Biochemist: The target is an mRNA interferase from Eubacteriales, and the site mixes greasy helical side chains with charged and polar ones. How does a nanobody cover the first kind without stranding the second?

Target sequence: MMEIKRGDIWMVDFGPPEDNEDHLQHSIRPVVIVSNNRANEHSMVLHAVPLTSKINKKRYMPTHVFINGFQAEGLDRHSIALCEQLCCVRYGDLMRQVGKVSTFQMLKITLGMQIQLGMVGKYNE

Starting nanobody: QVQLQESGGGLVQAGGSLRLSCAASGRTFKNFVFGWFRQAPGKEREFVAAIIFASGITYDADSVKGRFAISRDNAKNTVYLQMNSLKPEDTAVYYCAAVLVNEYPGGGDEFAYWGQGTQVTVSS

Backbone model:
């Protein structure tokens, strides 16, 4: 009986890589749960943003949200939340919780998703 | 480039109210998160409240929930902290902070830009 909350970091099994078309997450990857908690409690489908530890000093995409790994519970290195890769995750594909982001980190991820979805700036004006 | 200037601090009696302002300048702020922090003498800096500047989505620390409200004025590039029902334990230097959503602020911090702080003193 897994309790899943917005801001939690879970390892997710995205399935085997043999049919990878390079646009989808594959293998076992960490994600931040971003769906609301009422949905998380009642749905077999969650929404998440994947994390990568492949840090790049030229982070000019506003949807690549920096996560200080030492201020997030359960991380041991810095990460980038890839908000443009916002995706569905099945409840059955959640493997284990590894931690959670801070409230500040979740606010930044929220802004990154709003940017991706055209809710900020020129696309929303 | 980014500059944050707090104002509105002062001395107030317990039960009173103050409104802090944080004027931001040096660039556009639509992709920023702003926060208020406070630090009492001898204590660690404490989160108070945060806001997404563009959308106005907020989060308040439990210790101030229901008493403090963060807000912003997009046209003035200004973030506010309305403090009601003040208690002596709210006495601290209050700091405005900001970060661009995809910025790496360095060190152990999540916020890259900080104001100089404004003193709030609540007498009993």
């Amino acid at each position: 009986m897994m309790e899943i909350k917005r801001g939690d970091i879970w390892m997710v099994d995205f399935g085997p890589p043999e049919d990878n078309e390079d646009h989808l997450q594959h293998s076992i990857r960490p994600v931040v749960i971003v769906s609301n908690n009422r949905a998380n409690e009642h749905s077999m489908v969650l929404h998440a943003v994947p994390l990568t530890s492949k840090i790049n000093k030229k982070r000019y995409m506003p949807t690549h949200v920096f996560i200080n790994g030492f201020q997030a519970e359960g991380l041991d290195r810095h990460s980038i939340a890839l908000c443009e890769q916002l995706c569905c995750v099945r409840y059955g594909d959640l493997m284990r919780q590894v931690g959670k982001v801070s409230t500040f980190q979740m606010l930044k991820i929220t802004l990154g998703m709003q940017i991706q979805l055209g809710m900020v700036g020129k696309y929303n004006e | 480039q980014v500059q944050l200037q707090e104002s509105g601090g002062g001395l107030v009696q317990a039960g009173g109210s103050l409104r802090l302002s944080c004027a931001a300048s040096g660039r556009t702020f639509k992709n920023f998160v702003f926060g208020w922090f406070r630090q009492a003498p001898g204590k660690e800096r404490e989160f108070v409240a945060a806001i997404i500047f563009a959308s106005g989505i907020t989060y308040d620390a439990d210790s101030v929930k229901g008493r403090f409200a963060i807000s912003r004025d997009n046209a003035k590039n200004t973030v506010y902290l309305q403090m009601n029902s003040l208690k002596p334990e709210d006495t601290a230097v209050y700091y405005c902070a900001a970060v661009l959503v995809n910025e790496y602020p360095g060190g152990g911090d999540e916020f890259a830009y900080w104001g100089q702080g404004t003193q709030v003193t609540v007498s009993s």

Structural biologist: We can compare mutations, each made on the current lead. All structures and binding outcomes here are computed, not measured. Numbering is sequential along each chain, not an antibody scheme. Initially, the binder's CDR1 and CDR2 lie along target residues T103 to V120, while CDR3 also reaches target P62 and F66.

Biochemist: Does A54->M + S55->L + I57->L, in CDR2, leave binding unchanged?

Structural biologist: No, predicted binding drops sharply. Binder A54 rested on target V120, S55 hydrogen-bonded to target Q114, and I57 only grazed the helix. Leucine cannot make that bond, but with no reliable pose, no single mutation can be blamed.

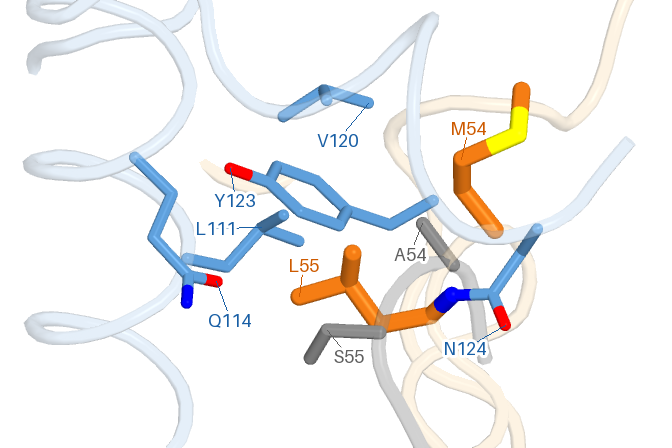
S55->L and A54->M near target L111, Q114 and V120, with old side chains gray, new ones orange and target residues blue. These views use one predicted model apiece and draw its polar contacts as dashes; the text counts only contacts that most of the models share.

Biochemist: Is the binder worse with A54->L alone?

Structural biologist: Yes, it is predicted to bind far worse. Leucine still meets target V120, but binder K30 loses its contact there. I infer that there is little room for bulk.

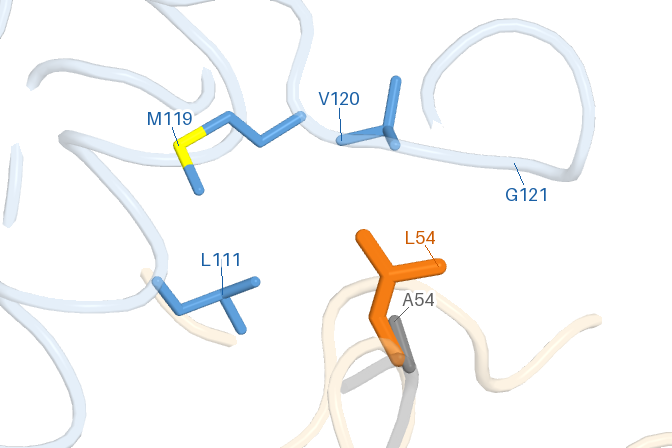
A54->L beside target L111, M119 and V120.

Biochemist: Is F32->L, in CDR1, an improvement?

Structural biologist: No, it's a predicted step backward. Both side chains merely brush target L111, yet CDR3 loses contacts with target R59, M61 and N68 while gaining one with F104. The ring may support the loops from within.

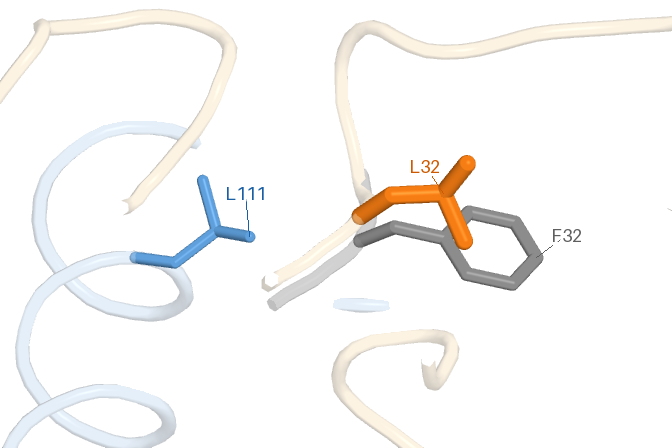
F32->L near target L111.

Biochemist: What's the verdict on Y59->N, in CDR2?

Structural biologist: Favorable: stronger predicted binding. Tyrosine leaned on target T103, whereas asparagine hydrogen-bonds to it. That bond may, in this setting, outweigh contacts lost with target R59 and G121. This becomes the current lead.

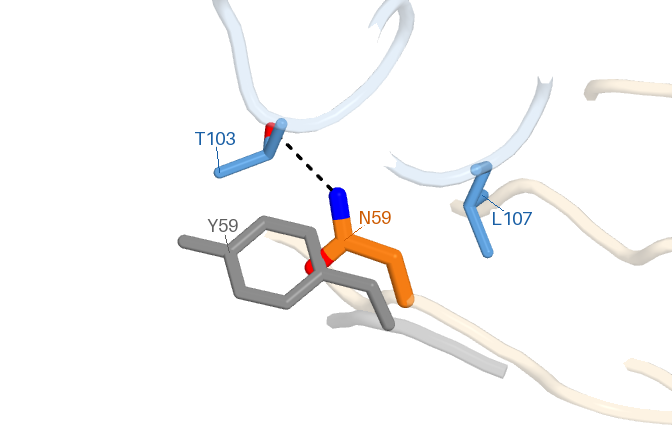
Y59->N with target T103 and L107.

Biochemist: Does K30->H + A50->I + D109->N, one in each CDR, leave binding unchanged?

Structural biologist: No, computed binding falls a long way, and no dependable pose emerges. Binder K30 lay against target V120 and A50 against target F104, while D109 was peripheral. Isoleucine might crowd that ring, but the mutations can't be separated.

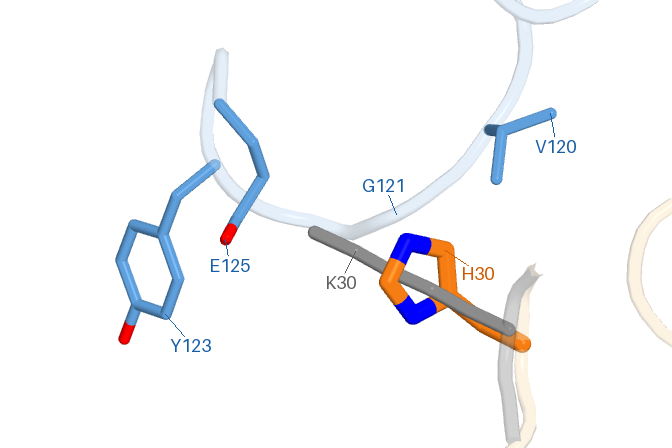
K30->H, laid onto the earlier design's pose, near target V120, G121 and Y123.

Biochemist: Is the binder worse after N31->Y + A54->S + Y104->E, again spanning the CDRs?

Structural biologist: No, it is expected to bind better. Binder N31 touched only target I115, while tyrosine spans P62, I115 and V120, a nonpolar patch suited to a ring. Binder E104 keeps the contact with target F66 and adds a salt bridge to target R59, and S54 stays small and marginal. Credit belongs to the set, and all three carry forward in the new lead.

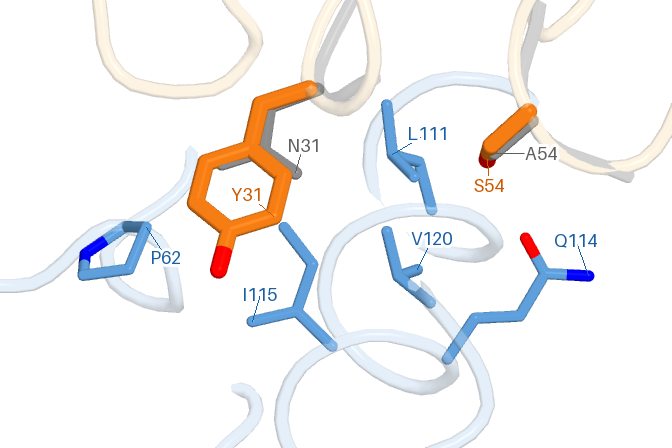
N31->Y and A54->S among target P62, I115 and V120.

Biochemist: Is K30->R + N59->Y an improvement on that?

Structural biologist: No, it's predicted to be on par. Arginine, long and positive like lysine, lies on target V120 in the same way. Tyrosine trades the hydrogen bond to target T103 for packing.

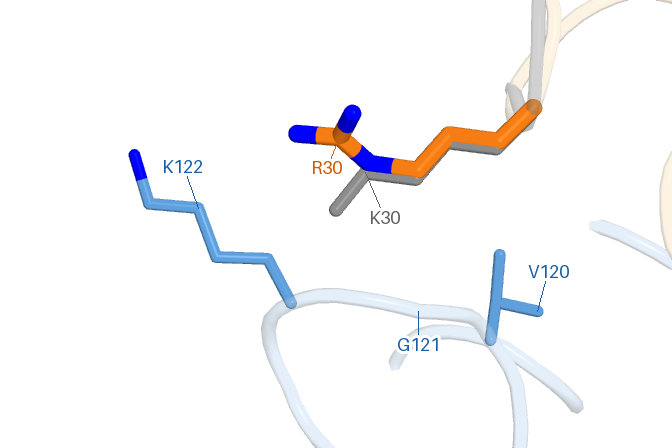
K30->R near target V120, G121 and K122.

Biochemist: What's the verdict on K30->R + N59->Y + D109->S?

Structural biologist: Indifferent: no real change in the prediction. Binder R30 reaches target K122 as well as V120, and Y59 again rests on target T103. Serine gives up only the aspartate's glancing contact with target N68.

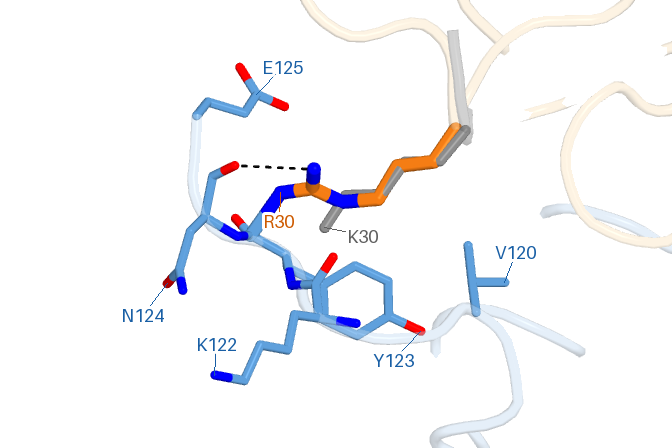
K30->R near target V120, K122 and Y123.

Biochemist: Does I52->Q + T58->V + V101->M leave binding unchanged?

Structural biologist: No, modelled binding is much weaker, with no trustworthy pose. In CDR2, I52 covered target L107, T110 and L111, while T58 hardly touched. In CDR3, V101 fitted against target V65, K108 and L111. A polar amide or a longer chain could disrupt this hydrophobic center, though neither is isolated.

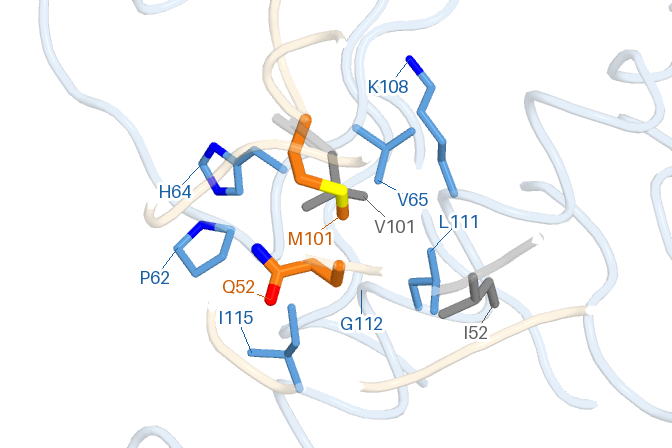
V101->M and I52->Q near target V65, K108 and L111.

Biochemist: Is the binder worse with just N59->Y?

Structural biologist: No, it should bind about the same, by prediction. In this lead, packing on target T103 seems as useful as hydrogen-bonding to it.

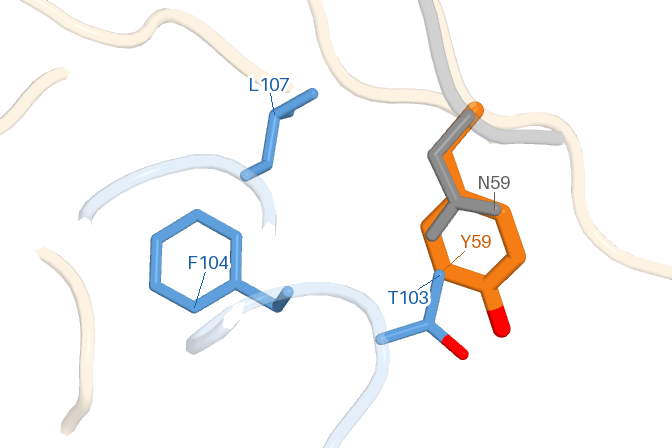
N59->Y beside target T103, F104 and L107.

Biochemist: Is N59->Y + D109->S an improvement?

Structural biologist: No, the models put it level. Tyrosine makes the same exchange at target T103, and serine only skims target N68 and Q71.

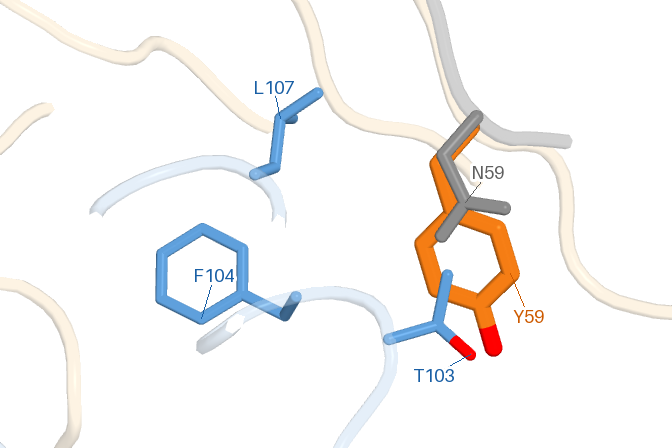
N59->Y with target T103, F104 and L107.

Biochemist: What's the verdict on K30->R + T58->S?

Structural biologist: Indifferent, with little predicted change. Binder R30 keeps target V120, and S58 grazes target L107 as threonine did. Binder N59 loses its bond to target T103, apparently at little cost.

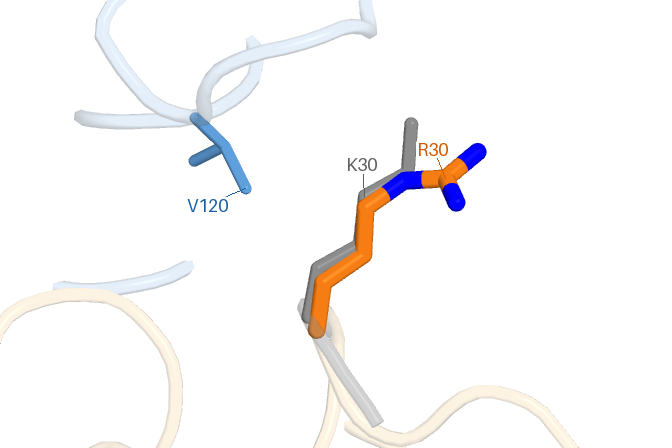
K30->R against target V120.

Biochemist: Does S55->Y + N102->G + E104->V leave binding unchanged?

Structural biologist: No, predicted binding goes down steeply. Binder Y55 packs on target Q114 and M119 instead of hydrogen-bonding. In CDR3, G102 loses asparagine's bonds to target R59 and M61, and V104 gains packing but forfeits the salt bridge. The new contacts probably can't repay those polar losses.

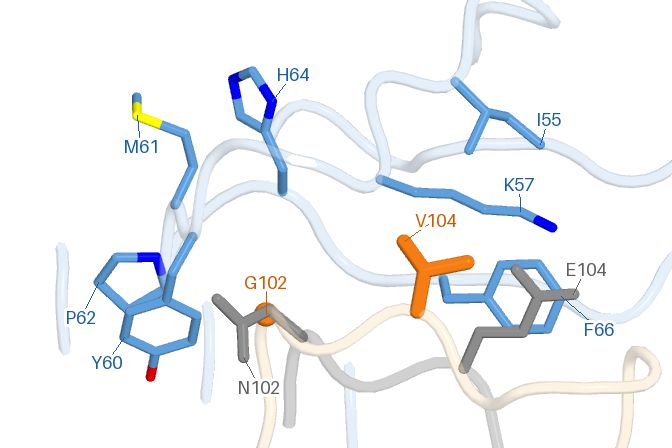
N102->G and E104->V near target Y60, M61, P62 and F66.

Biochemist: Is the binder worse after V33->I + S55->Q + F111->H?

Structural biologist: Yes, far worse in the prediction. In CDR1, I33 adds target L107 to valine's F104 and K108 contacts, but binder Y31 slips off target P62 and I115. Binder Q55 loses the bond to target Q114, and in CDR3 the more polar H111 abandons target F104. Any of these could contribute.

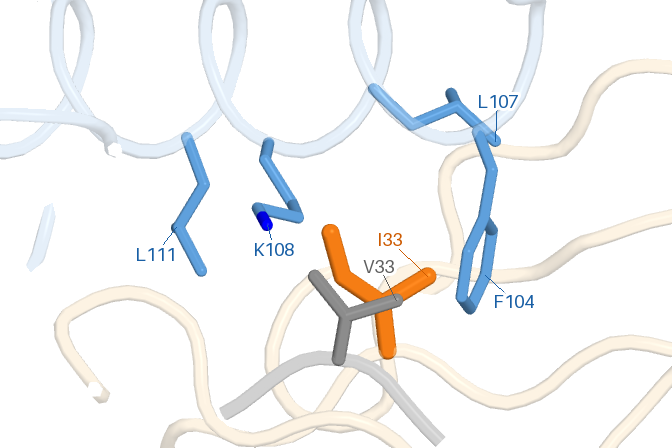
V33->I with target F104, L107 and K108.

Biochemist: Is T58->S alone an improvement?

Structural biologist: No, it's computed to be on par. Either residue scarcely reaches target L107. Hydrogen bonds to target Q114 and Q71 disappear elsewhere, so losing them need not be costly.

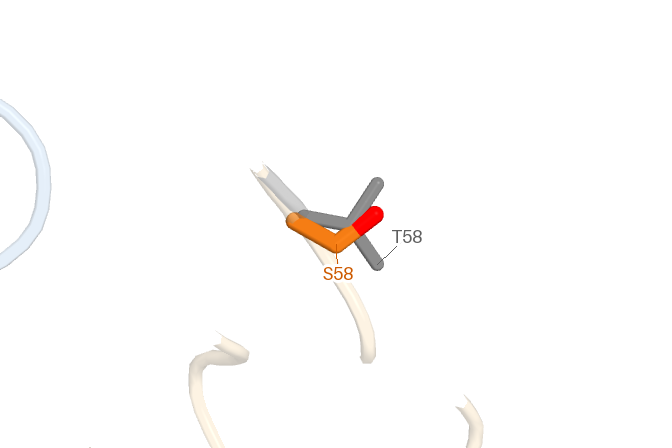
T58->S, with no target residue close enough to draw.

Biochemist: What's the verdict on D109->S alone?

Structural biologist: Indifferent: predicted binding holds steady. Both residues sit at the rim, just brushing target N68, so the charge seems dispensable.

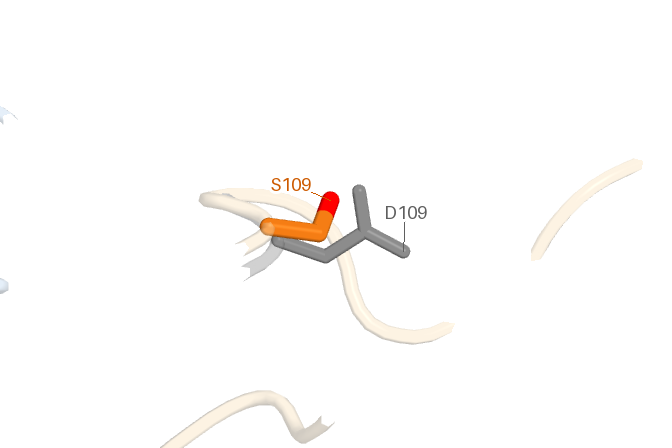
D109->S, with no target residue near enough to show.

Biochemist: Does T58->S + N59->Y leave binding unchanged?

Structural biologist: No, predicted binding goes up, although neither mutation helped this lead alone. Binder S58 has no steady target contact, but Y59 now lies across target T103, F104 and L107 and hydrogen-bonds to the F104 backbone. Binder A50 regains target F104, while V33 loses target K108. Perhaps removing the neighboring methyl lets the ring settle. The pair joins the lead.

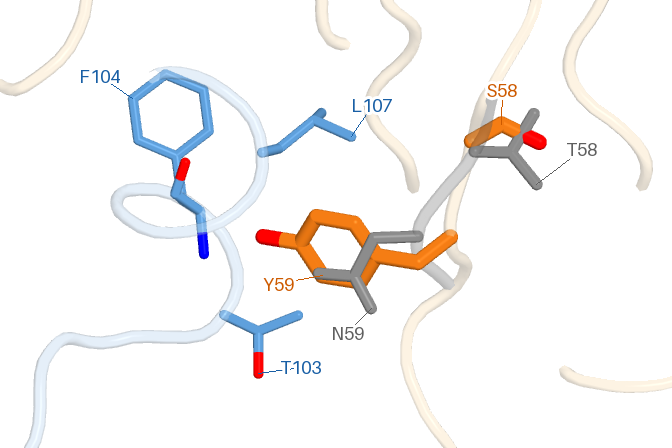
N59->Y and T58->S beside target T103, F104 and L107.

Biochemist: Is the binder worse after Y59->S + N102->I?

Structural biologist: Yes, it is expected to bind much worse. Serine barely reaches the helix that tyrosine covered. Isoleucine keeps target P62 but has no amide to bond with the target M61 backbone. Either loss could matter.

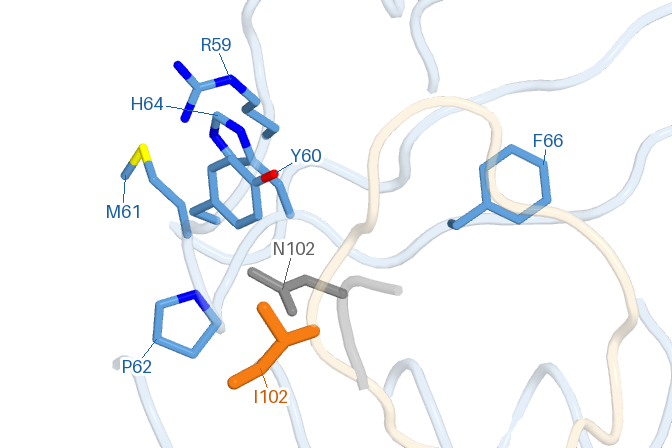
N102->I near target M61, P62 and F66.

Biochemist: Which design comes out best overall?

Structural biologist: The one carrying N31->Y + A54->S + T58->S + Y104->E, with position 59 back to tyrosine. It is predicted to bind far better than the start, with a confidently modelled interface.

Final sequence: QVQLQESGGGLVQAGGSLRLSCAASGRTFKYFVFGWFRQAPGKEREFVAAIIFSSGISYDADSVKGRFAISRDNAKNTVYLQMNSLKPEDTAVYYCAAVLVNEEPGGGDEFAYWGQGTQVTVSS

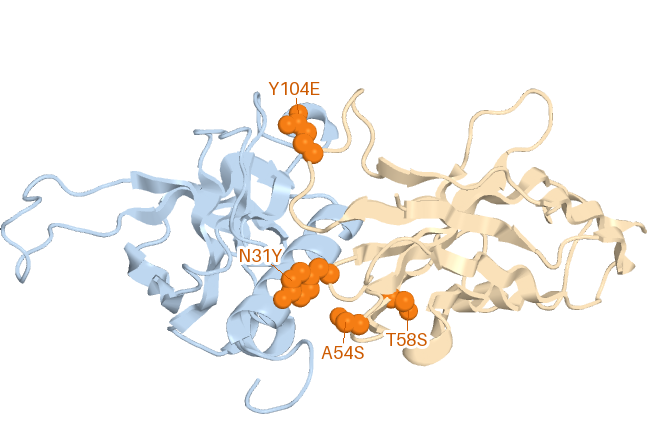
The final complex, with the target pale blue, the binder pale orange and side chains that differ from the start as orange spheres.

Biochemist: So what does this target want from a binder?

Structural biologist: The predictions favor nonpolar cover for its helix: binder V33, A50 and F111 around target F104, and I52 and V101 around target L111. They favor tyrosine at binder 31, over target P62, I115 and V120, and at 59 when paired with S58.

Around that core, the best model has binder S55 bonding to target Q114, N102 to the target M61 backbone, and E110 pairing with target K108, though none is tested alone. Binder E104 lies on target F66, but its salt bridge is absent from the final model. Binder 30 accepts lysine or arginine, and 109 aspartate or serine.

The clearest things to avoid are bulk at binder 54 and replacing F32 with leucine. Designs that swap out S55, N102 or the nonpolar core also fare badly in the predictions, though always with several mutations at once.